The starting design is a 67-residue minibinder modelled against a DUF3846 domain-containing protein from Lentisphaerota.

Target sequence: MRGIKINPADRTITEVDVPNPNKSLQGLYDLIGCDLVQLVELDRGIILCCDEEGKLKPVTGAFTFFGNEELVIAGNAVILGGDASRFGKLHENIASFDMIVQWVAPEDVPEPKITLIPLAEERI

Starting design: NVVARIAPPRTVERRLSVDTDSGRRYTYLIRIEFPPDMALSDESIDRFLDSIARRAAREIRAADRAQ

Here is the predicted structure of the unmutated complex.
């Protein structure tokens, strides 16, 4: 199935083939580099597939669409046609996405704050 | 950001208890404060907490051995 791959670490947008994405997510796992995929509907008939945990890992690159800071994606992503129930034909050309993608520096992606609070120390 | 739909800030907590070879038990509270722009499933949060707990337990045991 035809898709568009966004690689923010390399700042590239390329056309890719996604093997049978309605049968198995393995093609998406391999292209994105994850084991848990999040689906975001960008528009009617346009689905962004990304790493749900991309912001919980070391960020090597990130991007957004039209500078929409509500939707910052960390790591690789793949765009397919269809909807969240069934992937389908992507009608848009790569140039349509090249115009709207904006690269985000890894340091501009907010991080979780982790605190370890000691409660007790005892002999057992 | 007034234009962006921002998830409210989330805080999750988990108790970590570590028994060491020296016969001590260390108890910690793991607190994670997520930025408001993160939409995470419960599965993703649990996996992240698990990874932090494992790393923290290793560090606690190592520090206890160094005493």
């Amino acid at each position: 199935m035809r898709g568009i791959k966004i690689n923010p670490a390399d700042r590239t947008i390329t056309e890719v083939d996604v093997p049978n994405p309605n049968k198995s997510l393995q093609g998406l796992y391999d292209l994105i580099g994850c084991d848990l995929v999040q689906l975001v509907e960008l528009d009617r008939g346009i689905i962004l597939c990304c790493d749900e945990e991309g912001k919980l890992k070391p960020v090597t690159g990130a991007f957004t669409f039209f500078g929409n800071e509500e939707l910052v994606i960390a790591g690789n992503a793949v765009i397919l046609g269809g909807d969240a129930s069934r992937f389908g034909k992507l009608h848009e050309n790569i140039a349509s996405f090249d115009m709207i993608v904006q690269w985000v520096a890894p340091e501009d992606v907010p991080e979780p704050k982790i605190t370890l609070i000691p409660l007790a120390e005892e002999r057992i | 950001n007034v234009v962006a739909r921002i998830a409210p800030p989330r805080t999750v907590e988990r108790r970590l208890s570590v028994d060491t070879d020296s016969g001590r038990r260390y108890t910690y509270l793991i607190r994670i404060e997520f930025p408001p722009d993160m939409a995470l499933s419960d599965e993703s949060i649990d996996r992240f907490l698990d990874s932090i707990a494992r790393r923290a337990a290793r560090e606690i045991r190592a520090a206890d051995r160094a005493q």

The binder's second strand, G23 to F34, pairs through backbone hydrogen bonds with the target strand running from K113 toward I124. The following loop and helix lie against hydrophobic target residues L56, P112, I114 and L116 and reach an acidic patch formed by target D35, E52 and E53.

All structures and binding effects described here are computed, not measured. Each trial modifies the best design so far, called the parent.

## Trial 1: G23M, T27G, I32Y

Against the target, the G23M/T27G/I32Y variant is predicted to perform far worse than the parent. M23 adds packing on target I124, and Y32 still meets target I114. G27 loses both its packing on target L119 and its backbone bond to target A120. A flexible glycine may loosen the paired strand, although its effect is not isolated.

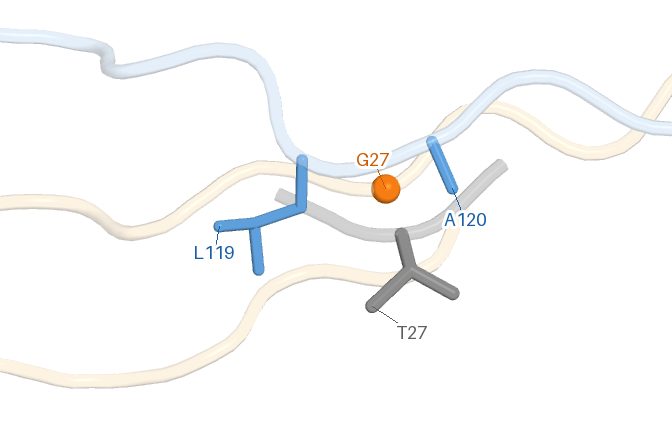
T27G near target L119 and A120, with the old side chain gray, the new one orange and target residues blue. Dashes in these pictures mark polar contacts in a single prediction; some don't hold up in repeat predictions, and the text doesn't count them.

## Trial 2: R31H, S44L, R47M

Predicted binding after R31H, S44L and R47M is far worse than that of the parent. H31 retains the backbone bond to target T115. However, L44 cannot reproduce serine's hydrogen bond to target E52, and M47 forfeits the salt bridges to target D35 and E53. Hydrophobic side chains probably leave this acidic patch short of polar partners.

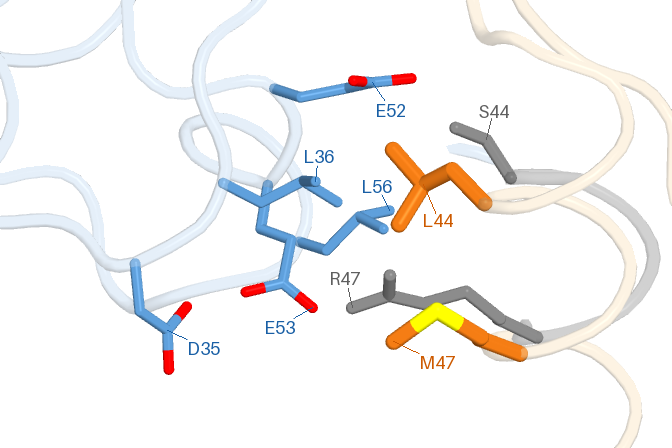
S44L and R47M with target D35, L36, E52 and E53.

## Trial 3: R47K

According to the prediction, the R47K variant binds worse than the parent. Lysine still forms salt bridges with target D35 and E53, so the contacts do not explain the decline. Arginine's broader guanidinium group may span the two carboxylates more effectively.

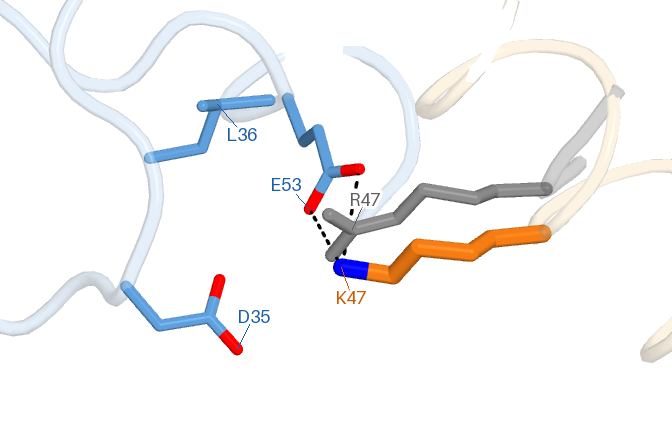
R47K beside target D35, L36 and E53.

## Trial 4: T27I, Y28R

The T27I/Y28R variant is predicted to perform better than the parent, and both replacements are carried forward. I27 preserves the backbone pairing and extends its packing from target L119 to A120, as suits a hydrophobic, β-branched residue in a strand. R28 gives up target I117, keeps L116 and P118, and hydrogen-bonds to the target A120 backbone. Either replacement could supply the gain.

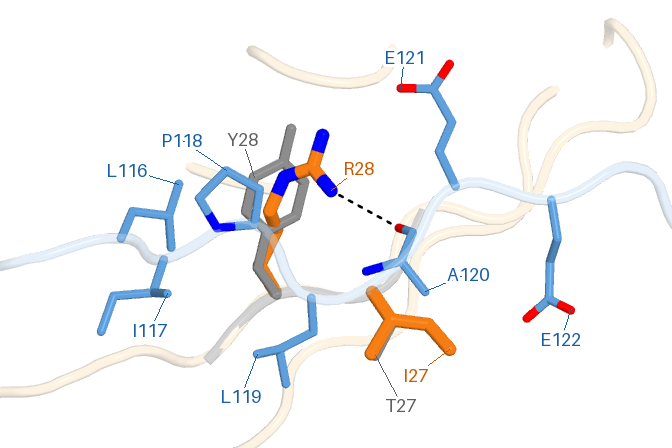
T27I and Y28R along target L116 to E122.

## Trial 5: M38Y

Computed binding after M38Y is better than that of the parent, and the replacement is kept. In the binder loop, methionine rests on target K55, E111 and P112. Tyrosine lies against target K55, L56, P110 and P112 and hydrogen-bonds to the backbones of K55 and P110. Its ring and hydroxyl appear suited to a nonpolar site edged by backbone groups.

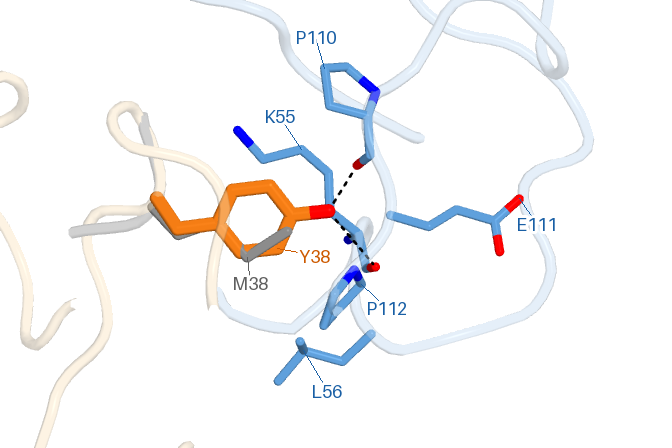
M38Y among target K55, L56 and P110 to P112.

## Trial 6: I27F, R28K, E43D

According to the prediction, the I27F/R28K/E43D variant binds about as well as the parent, which is retained. F27 keeps its backbone bonds while trading packing on target L119 for E122. K28 stays on target L116 and P118 without the bond to A120, and D43 loses target L36. These positions seem tolerant, though opposing effects could cancel.

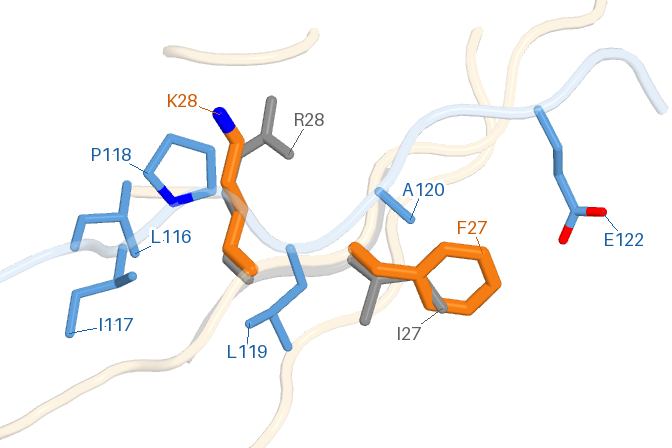
I27F and R28K near target L116 to A120 and E122.

## Trial 7: R5K, F48H, I52V

Against the target, the R5K/F48H/I52V variant is expected to perform worse than the parent. Neither residue at binder position 5 makes a stable contact, and V52 still touches target I114. H48 keeps target L56 but loses P112 and I114, suggesting that a smaller, more polar ring fills this hydrophobic site poorly.

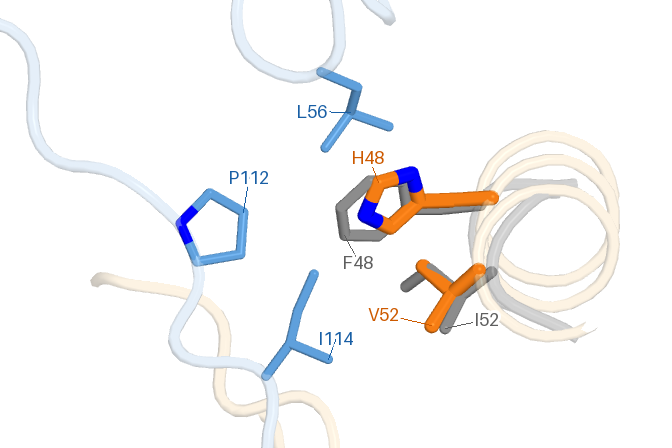
F48H and I52V facing target L56, P112 and I114.

## Trial 8: R5M, R25F, S44R

Modelled binding after R5M, R25F and S44R is far worse than that of the parent. Binder position 5 remains unengaged. F25 loses the backbone bond to target E122 and the packing on I124, and the neighbouring salt bridge from binder R24 to target E121 disappears. R44, despite its complementary charge, loses the hydrogen bond to target E52. Both regions may contribute.

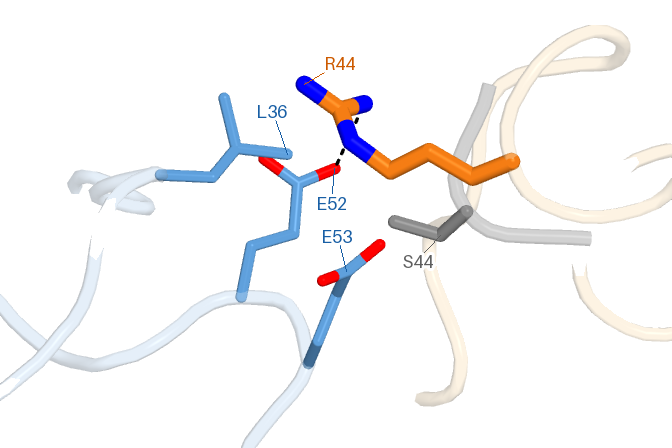
S44R beside target L36, E52 and E53.

## Trial 9: S44W

The S44W variant is predicted to bind far worse than the parent. Tryptophan lies on target E52 and L56 but lacks serine's hydrogen bond to E52. Binder L40 loses contact with both residues, and binder S41 loses its backbone bond to E52. The bulky ring apparently displaces the adjoining loop from a site where a small hydroxyl fits.

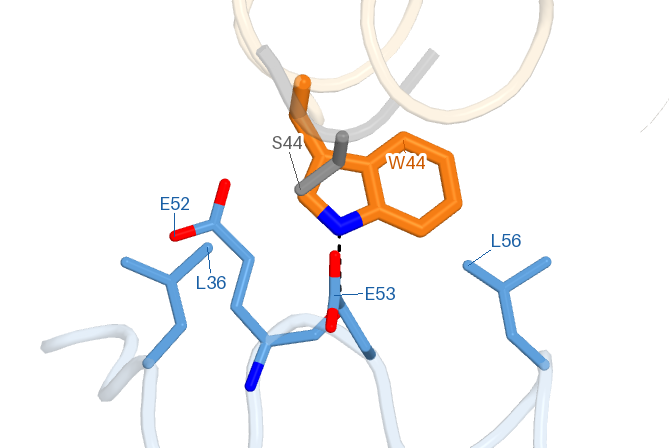
S44W with target L36, E52, E53 and L56.

## Trial 10: R31D, S41E, R47V

The R31D/S41E/R47V variant performs far worse than the parent in the prediction. It cannot be placed reliably on the target, so its contacts are unknown. In the parent, R31 meets target T115 and I117, S41 bonds to target E52, and R47 bridges target D35 and E53. Adding an acid while removing a base plausibly creates repulsion at the acidic patch.

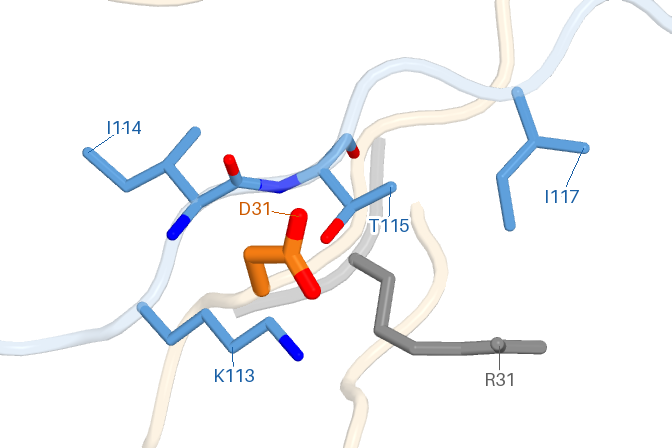
R31D near target K113 to T115 and I117, with the variant laid onto the parent's pose.

## Trial 11: R5E, I30G, S44N

Predicted binding after R5E, I30G and S44N is far worse than that of the parent, and no dependable bound arrangement emerges. Binder R5 has no stable contact to lose. G30 removes a strand side chain that rests on target L116, and N44 may not match serine's bonding geometry at target E52. Both explanations are tentative.

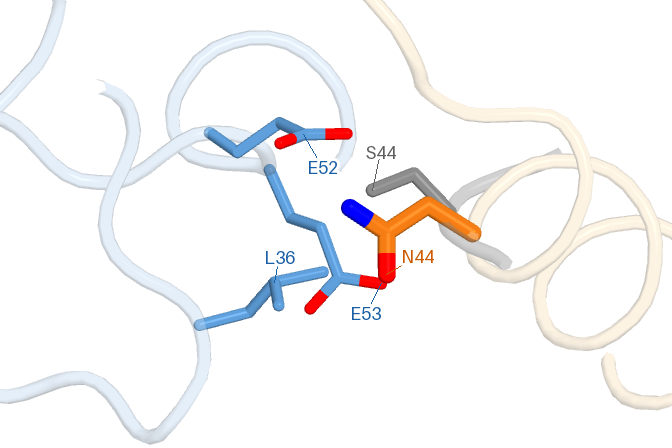
S44N near target L36, E52 and E53, with the variant laid onto the parent's pose.

## Trial 12: V3I, R31K, E33D

According to the prediction, the V3I/R31K/E33D variant binds better than the parent, and all three replacements are carried forward. I3 only grazes target V40 and E41, K31 preserves the contacts with target T115 and I117, and D33 keeps its backbone bond to target K113 while shedding the packing. Meanwhile, binder D37 gains contacts with target E70 and L71 and a hydrogen bond to the V72 backbone. The benefit may therefore be indirect.

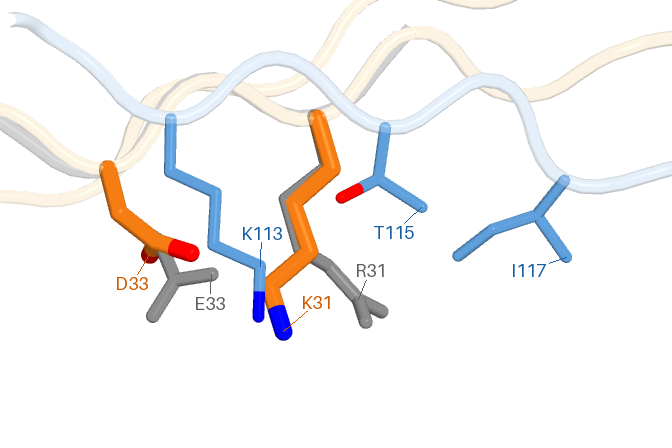
R31K and E33D opposite target K113, T115 and I117.

## Trial 13: R24T, P35N, D37E

Against the target, the R24T/P35N/D37E variant is computed to perform far worse than the parent. T24 loses the salt bridge to target E121, and N35 gives up most of proline's packing on target P110 to P112. E37 keeps the salt bridge to target K55 but loses the hydrogen bonds to K55 and V72. Binder Y38 also loses contacts, suggesting a less well seated loop.

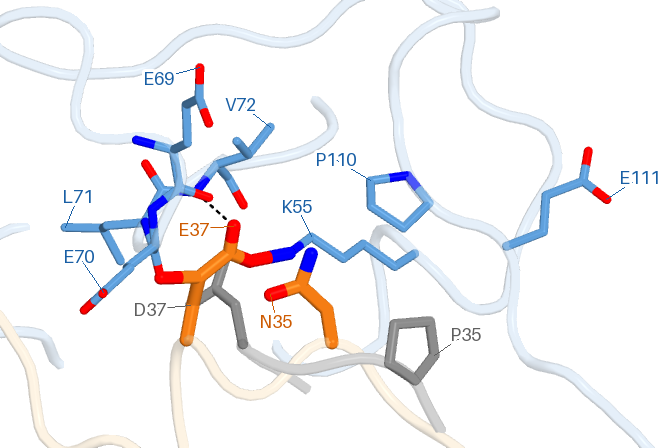
D37E and P35N near target K55, E69 to V72, P110 and E111.

## Trial 14: F48I

Predicted binding after F48I is far worse than that of the parent. Like histidine in trial 7, isoleucine reaches target L56 but neither P112 nor I114. Hydrophobicity alone thus seems insufficient, and the site appears to need the reach of the phenyl ring.

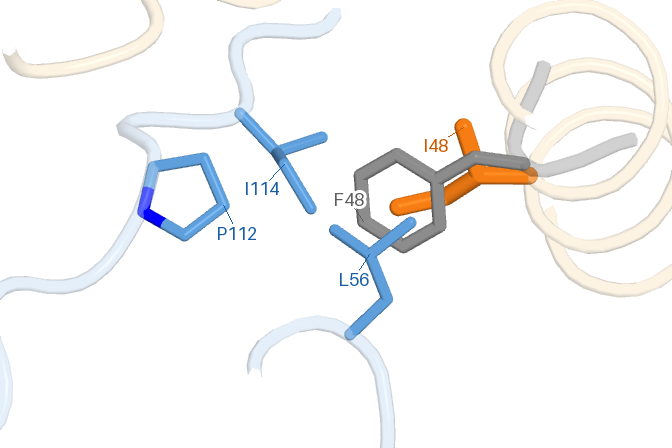
F48I facing target L56, P112 and I114.

## Trial 15: R5Y, I27V, K31G

The R5Y/I27V/K31G variant is predicted to bind far worse than the parent, and it shifts on the target. In this parent, R5 engages target Q38, L71 and V72, whereas Y5 has no stable partner. V27 moves to target L116, losing its bonds to L119 and A120, and G31 loses its bond to target T115. Glycine may again unsettle the strand, but the other replacements could share responsibility.

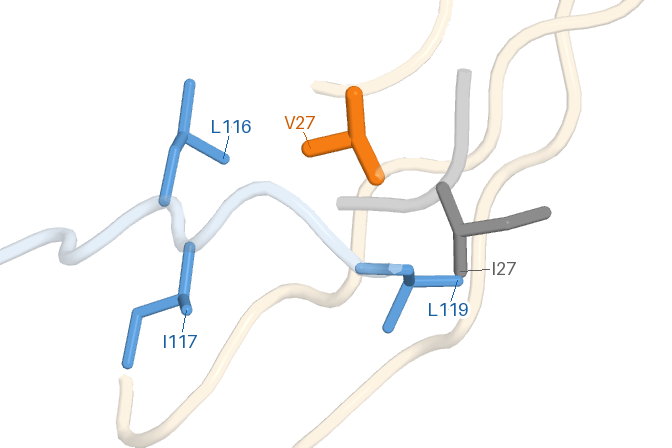
I27V near target L116, I117 and L119, with the parent laid onto the variant's pose.

## Trial 16: R5S

The R5S variant is expected to perform worse than the parent. Arginine hydrogen-bonds to target Q38 and the V72 backbone and rests against L71, while serine holds none of these contacts. In this parent, the long side chain appears useful despite the nearby positive charge of target K55.

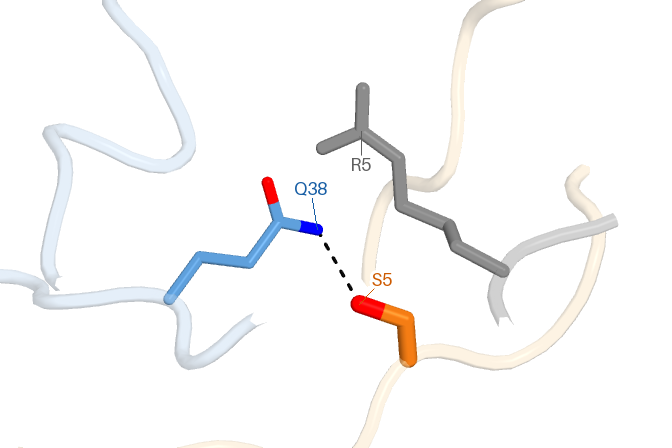
R5S and target Q38, with the parent laid onto the variant's pose.

## Trial 17: N1Q, R5M, A56M

Computed binding after N1Q, R5M and A56M is worse than that of the parent. Q1 exchanges a backbone hydrogen bond to target D43 for contact with V37, and M5 loses arginine's interactions. M56 still meets target L116 but may crowd binder I30, which loses that contact. The loss of R5 is a plausible contributor, given trial 16.

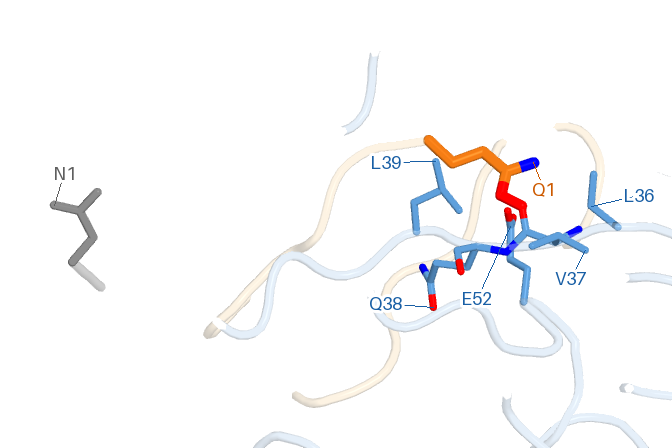
N1Q near target L36 to L39 and E52, with the parent laid onto the variant's pose.

## Final design and target preferences

The best design comes from trial 12 and carries V3I, T27I, Y28R, R31K, E33D and M38Y. It is predicted to bind far better than the starting design, with a confidently modelled interface.

Final design: NVIARIAPPRTVERRLSVDTDSGRRYIRLIKIDFPPDYALSDESIDRFLDSIARRAAREIRAADRAQ

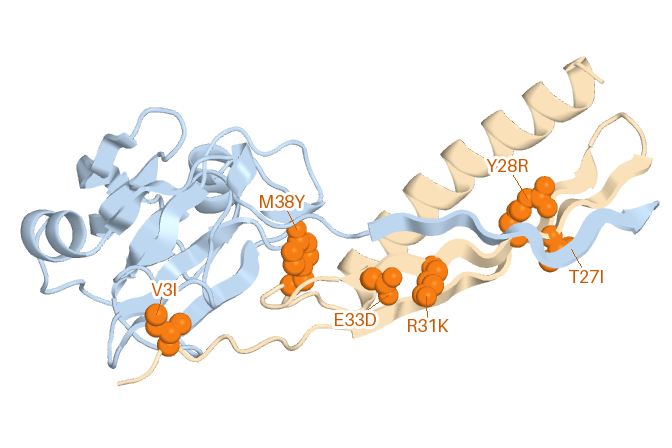
The final complex, with the target pale blue, the binder pale orange and side chains that differ from the start as orange spheres.

The predictions favor a binder strand that stays paired with target K113 to I124, with hydrophobic side chains at binder positions 27, 29, 30 and 32. Arginine or lysine appears acceptable at binder positions 28 and 31. Around target L56, P112 and I114, they favor aromatic residues, specifically tyrosine at binder position 38 and phenylalanine at 48.

At the target's acidic patch, the preferred arrangement has small hydroxyl side chains at binder positions 41 and 44 and arginine, rather than lysine, at 47. Binder R5 is also favored where it reaches target Q38 and V72.

Single replacements argue most directly against a bulky ring at binder position 44 and a smaller aliphatic residue at 48. Less certainly, because the evidence comes from combined replacements, the predictions disfavor new glycines in the paired strand, added negative charge facing the acidic patch, and disturbance of binder R24, R25, P35 or D37.